Interviewer: A loop tyrosine, with a proline and a leucine close by, marks this site on translation initiation factor IF-1 from Helicobacter acinonychis.

The target is: MARDDVIEVDGKVIEALPNATFKVELDNKHVVLCRISGKMRMHYIRIALGDRVKLELTPYSLDRGRITFRYK

The starting minibinder is: SYISPRRLARIVKVLVGKVPQYGASAFGILREALLKRVRDRKLVREVKRLLKEAKKAMKKSPKAARKVLKKILKAVKKAAKNE

The predicted pose of the binder on its target:
């Protein structure tokens, strides 16, 4: 659980799920199950289908991530 | 911001281990996300070349691909020691 192993990647939201959860397709077509960051939640940032986002992964689990920024 | 060679080596070691489970996705993450954050452009060129070799080797067998992936890890570890 080392924060210094965080990988920042870009992707596109392809599915919105309950509990502020989203499927994000990376540019390499890998799909990641993500939640929005607490900071984004606190600032009421809405994520919609098709949005481009930045997310954080760890190398220990490539299936789950955290959305940290919405591009536009 | 840039990623240090030591941090890159740790991440690459884990990602190489994920190749059996994730296949091309692990290659893509290394190529498309991590190498953009590497200051040493000579290392970037070498790893990109080895990734192309690894993709070709994967078509032949997982064992052939693992040999090339070990070369990637070795190159990154060497860069980490030289820093």
């Amino acid at each position: 659980m080392a924060r210094d192993d965080v990988i920042e990647v870009d992707g596109k939201v392809i599915e919105a799920l309950p509990n502020a959860t989203f499927k994000v397709e990376l540019d390499n077509k890998h799909v990641v199950l993500c939640r929005i960051s607490g900071k984004m939640r606190m600032h009421y940032i809405r994520i919609a289908l098709g949005d481009r986002v930045k997310l954080e992964l760890t190398p220990y689990s490539l299936d789950r991530g955290r959305i940290t920024f919405r591009y536009k | 911001s840039y990623i240090s060679p030591r941090r890159l080596a740790r991440i690459v070691k884990v990602l190489v281990g994920k190749v059996p489970q994730y296949g091309a996705s692990a290659f893509g993450i290394l190529r498309e996300a991590l190498l953009k954050r590497v200051r040493d452009r000579k290392l970037v060129r070498e790893v990109k070349r080895l990734l192309k070799e690894a993709k070709k080797a994967m078509k032949k067998s997982p064992k052939a691909a693992r040999k090339v992936l070990k070369k990637i890890l070795k190159a990154v570890k060497k860069a980490a020691k030289n820093e």

What kind of evidence do we have?

Designer: Every structure and every effect on binding is computed, not measured.

Interviewer: Does the mutant with Arg7Gln, Ala26Leu and Lys71Arg bind more tightly than the starting binder?

Designer: Yes, more tightly by prediction, so it becomes the baseline. In the binder's first helix, Gln7 keeps a hydrogen bond to the target backbone at Asp4 but loses those at Arg3 and Val6. In its second helix, Leu26 grazes target Leu62, while Ile29 moves from target Ile7 to target Leu26 and His30. Binder Arg71 makes no lasting contact. No single edit can take the credit.

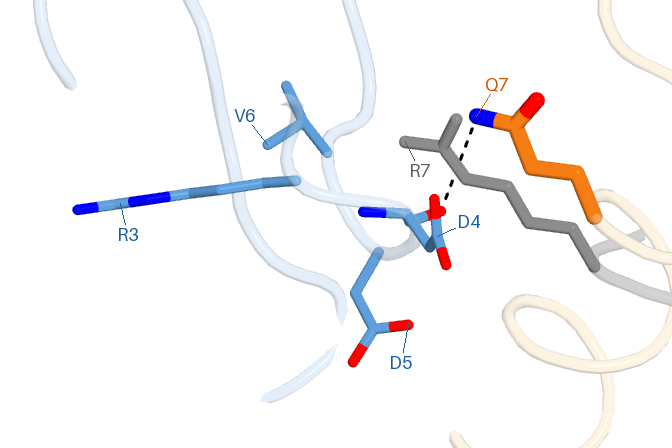
Arg7Gln near target Arg3 to Val6, with the old side chain gray, the new one orange and target residues blue. The close-ups each come from a single predicted structure, whose polar contacts are dashed; the text counts only contacts that most of the models share.

Interviewer: With Ser25His, would the complex be more or less stable?

Designer: Less stable, in the model. Like serine, histidine rests against target His30 and bonds through its backbone to Asn28. Binder Ile11 loses target Asp5, so the larger ring may disturb the fit elsewhere.

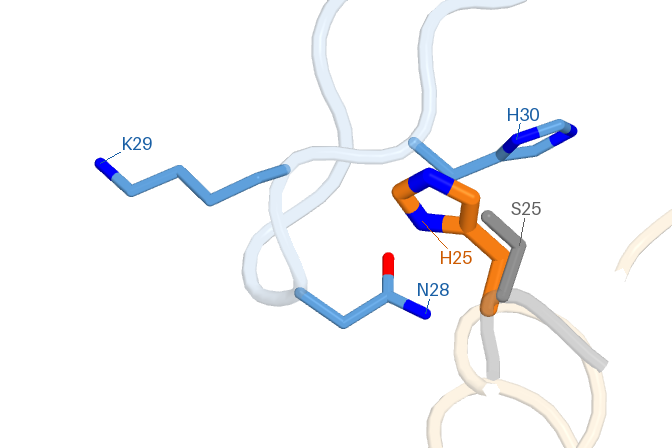
Ser25His beside target Asn28, Lys29 and His30.

Interviewer: What is your verdict on Val14Ile with Glu32Lys?

Designer: Unfavourable; predicted binding goes down. Binder residue 14 still meets target Pro59 and Tyr60, and residue 32 has no steady partner either way. Binder Gln7 loses its bond to the target backbone and Ile29 leaves target His30, but neither edit is clearly responsible.

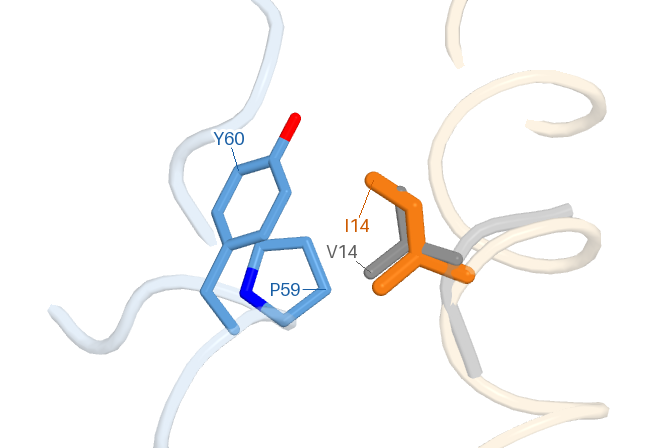
Val14Ile beside target Pro59 and Tyr60.

Interviewer: How would a binder carrying Gln7Arg, Leu15Ile and Lys18Trp fare?

Designer: Far worse than the baseline, by prediction, with no reliable placement on the target. In the baseline, Leu15 covers target Pro59 and Leu62, while Lys18 lies against target Tyr60 and bonds to its backbone. Altering both may spoil the hold on that loop.

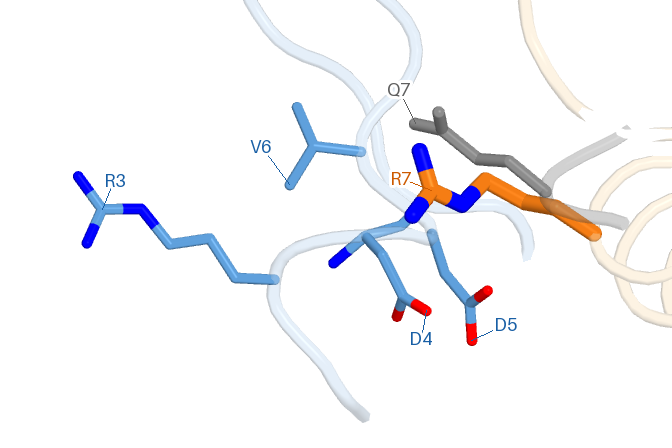
Gln7Arg near target Arg3 to Val6.

Interviewer: Does Tyr22Val help or damage the interface?

Designer: Modelled binding suffers. The tyrosine, in the first helix, touches target His30, Leu62 and Asp63, with hydrogen bonds to Asp63 and the Leu62 backbone. Valine keeps only the packing against Leu62, presumably because it lacks both the reach and the hydroxyl.

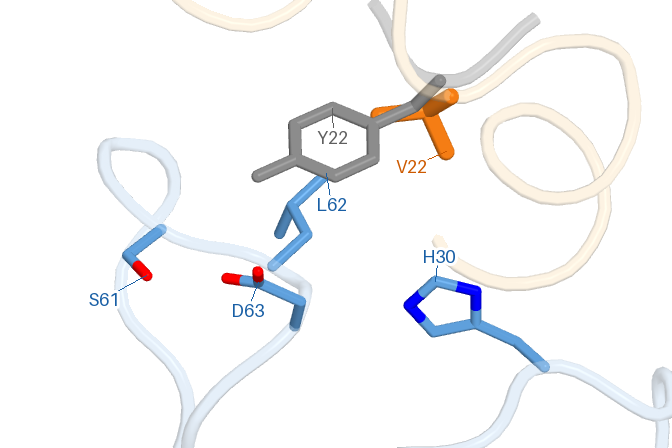
Tyr22Val beside target His30, Leu62 and Asp63.

Interviewer: What's the likely effect of Lys18Trp, Ser25Asp and Gly28Ile?

Designer: A large predicted loss, with a binding geometry too uncertain to show new contacts. The original residues meet target Tyr60, His30 and Asn28. Lys18Trp is a suspect, having now featured in two large losses, though never alone.

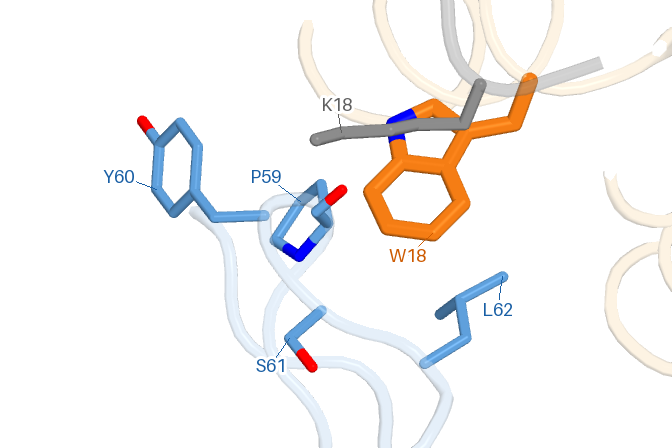
Lys18Trp near target Pro59 to Leu62.

Interviewer: Does the Arg10His, Leu15Gln and Tyr22Arg mutant bind more tightly than the baseline?

Designer: No, it is expected to bind far less tightly, and no dependable arrangement emerges. It replaces an arginine paired with target Asp4 and two residues that cover target Leu62. Glutamine and arginine may be too polar for that greasy patch.

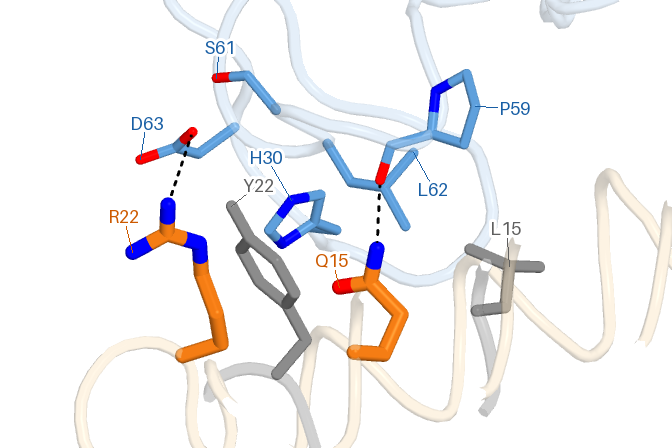
Tyr22Arg and Leu15Gln near target His30, Pro59, Leu62 and Asp63.

Interviewer: Would Leu69Ile make the complex more or less stable?

Designer: More stable, as computed, and it joins the baseline. Neither side chain at this fourth-helix position steadily touches the target, so the contacts don't explain the gain.

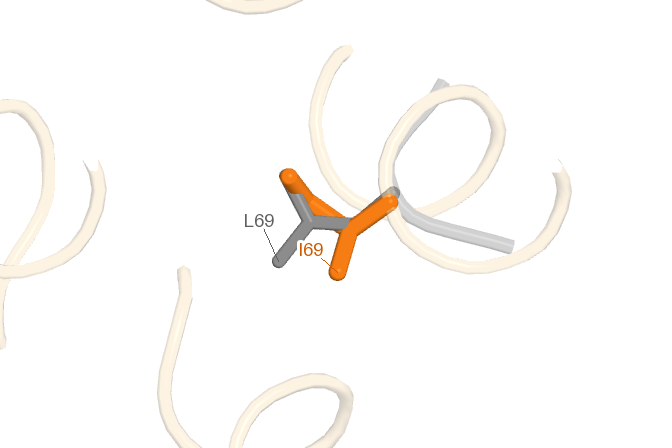
Leu69Ile, with no target residue close enough to be drawn.

Interviewer: Your verdict on Gln7Ala, Val14Ile and Gly28Ile?

Designer: Unfavourable; computed binding falls. Alanine scarcely reaches target Asp4, Ile14 keeps valine's partners, and Ile28 presses against target Asn28. Hydrogen bonds from binder Ser25 to Asn28 and binder Tyr22 to target Asp63 disappear, and binder Glu32 approaches the likewise negative target Asp27. Bulk at position 28 may displace the second helix.

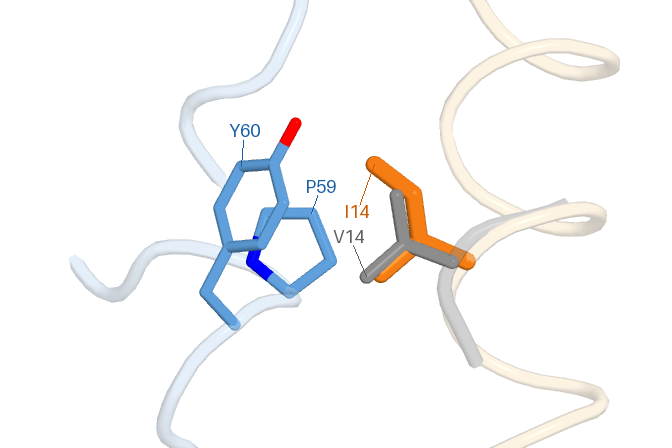
Val14Ile beside target Pro59 and Tyr60.

Interviewer: How would Tyr22Met with Arg37Asn fare?

Designer: Far worse than the baseline, in the prediction. Methionine retains only target Leu62, without tyrosine's hydrogen bonds. Asparagine, in the second helix, trades a salt bridge with target Glu8 for a bond to its backbone. Binder Lys18 also loses its bond to target Tyr60, and Leu15 slips off target Leu62, suggesting a wider loosening.

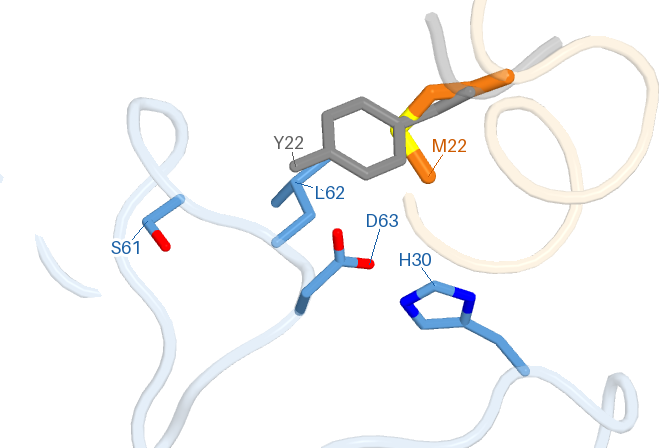
Tyr22Met beside target His30, Leu62 and Asp63.

Interviewer: Does Ser25Asp alone help or damage the interface?

Designer: Neither; predicted binding holds, and the baseline keeps serine. Aspartate preserves the hydrogen bonds to target Asn28 and His30, so either short polar side chain seems to fit.

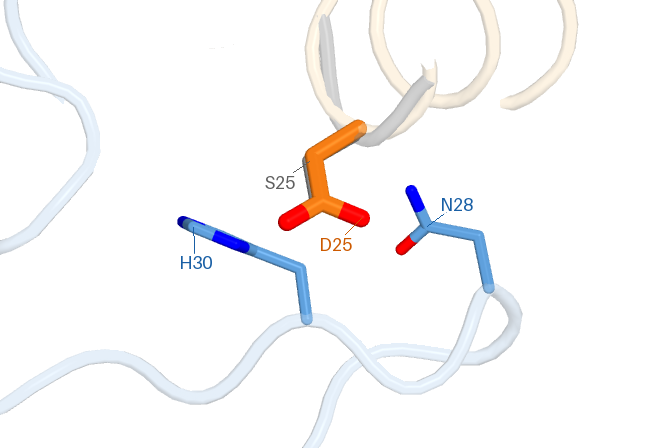
Ser25Asp beside target Asn28 and His30.

Interviewer: What's the likely effect of Tyr2Pro, Ser25Asp and Gly28Ile?

Designer: A loss in modelled binding. Binder loop position 2 has no lasting contact before or after. Ile28 leans on target Asn28, which glycine only brushed, while Asp25 loses its backbone bond there and binder Tyr22 leaves target His30. Since aspartate alone is tolerated, crowding by isoleucine is plausible, though proline may contribute.

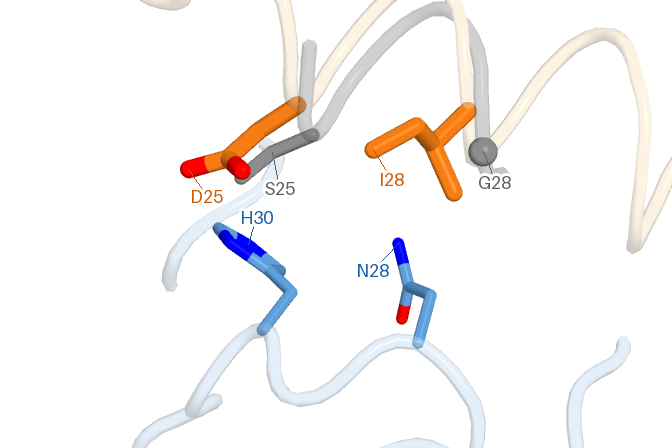
Ser25Asp and Gly28Ile beside target Asn28 and His30.

Interviewer: Does the Arg10Lys and Arg66Met mutant bind more tightly?

Designer: Yes, slightly, by prediction, and both edits are kept. Lysine preserves the salt bridge with target Asp4 and adds packing against it, while fourth-helix position 66 still has no steady partner. That packing may help, but the two effects can't be separated.

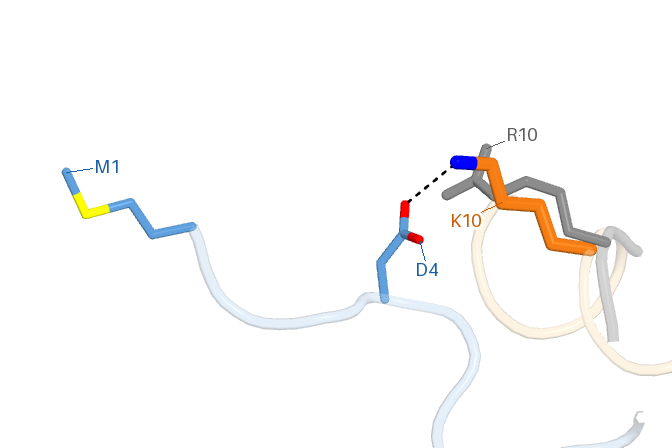
Arg10Lys near target Met1 and Asp4.

Interviewer: With Gln7Ile, Ile11Met and Val14Trp, is the complex more or less stable?

Designer: Far less stable in the model, which can't place this mutant with confidence. In the baseline, these positions meet target Asp4, Asp5, Ile7, Pro59 and Tyr60. Tryptophan may be too large for valine's space, although the other edits could matter too.

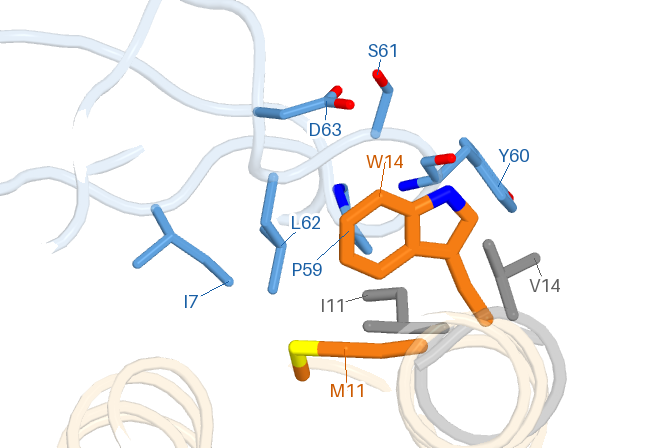
Val14Trp and Ile11Met near target Ile7 and Pro59 to Asp63, with the old binder laid onto the new pose.

Interviewer: What verdict would you give Val14Ile with Arg31Ile?

Designer: Very favourable; predicted binding rises sharply, and both enter the baseline. Ile14 still meets target Pro59 and Tyr60, and position 31 makes no steady contact either way. The binder shifts, however: its Leu15 gains target Ile7, its Lys18 gains Leu62 and its Leu26 gains His30, while its Lys10 loses Asp4 and its Ile11 loses Ile7. Val14Ile also appears in two poorer mutants, so Arg31Ile or the pairing may be responsible.

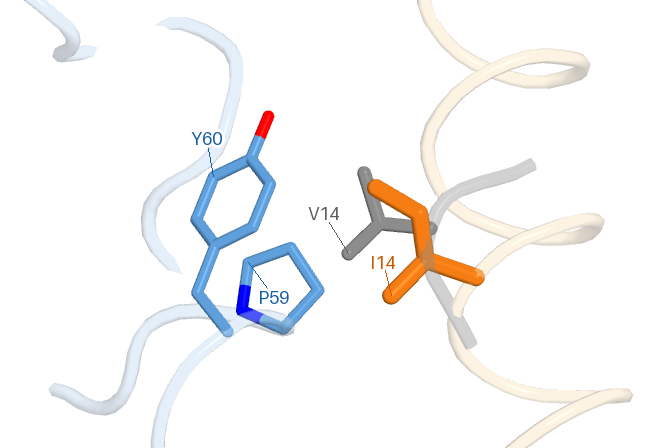
Val14Ile beside target Pro59 and Tyr60.

Interviewer: How would Gln7Arg with Phe27Tyr fare?

Designer: On par with the baseline, as modelled, so neither is kept. Arginine adds salt bridges to target Asp4 and Asp5, while position 27 remains without a steady partner. Binder Ile11 loses target Asp5 and Leu15 loses target Leu62, perhaps offsetting the new charge pairs.

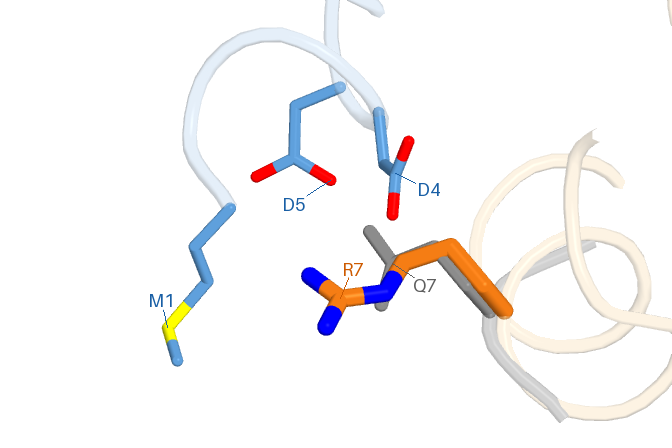
Gln7Arg near target Met1, Asp4 and Asp5.

Interviewer: Which design is best overall?

Designer: The one carrying Arg7Gln, Arg10Lys, Val14Ile, Ala26Leu, Arg31Ile, Arg66Met, Leu69Ile and Lys71Arg. It is predicted to bind far better than the start, with a confidently modelled interface.

Its sequence is: SYISPRQLAKIVKILVGKVPQYGASLFGILIEALLKRVRDRKLVREVKRLLKEAKKAMKKSPKAAMKVIKRILKAVKKAAKNE

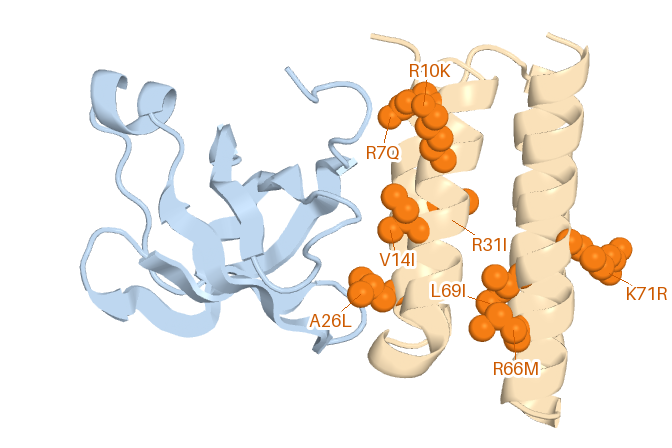
The final complex, target pale blue and binder pale orange, with side chains that differ from the start as orange spheres.

Interviewer: So what does this target want from a binder?

Designer: The predictions favour medium-sized aliphatic side chains at binder positions 11, 14, 15, 26, 30 and 34, together covering target Ile7, Pro59, Tyr60 and Leu62. Binder Tyr22 has the most direct support, combining ring packing with a hydrogen bond to target Asp63. Around this core, binder Lys18 bonds to the backbone of target Tyr60, and binder Arg37 pairs with an acidic target residue, Asp4 in the final design.

They also favour a short polar residue at binder position 25, and disfavour histidine there or valine at 22. Isoleucine at 28, tryptophan at 14 or 18, and replacing Leu15 all look risky, though only on the evidence of combined edits. Extra salt bridges to the target's acidic edge need not improve predicted binding, whereas an edit away from the interface can.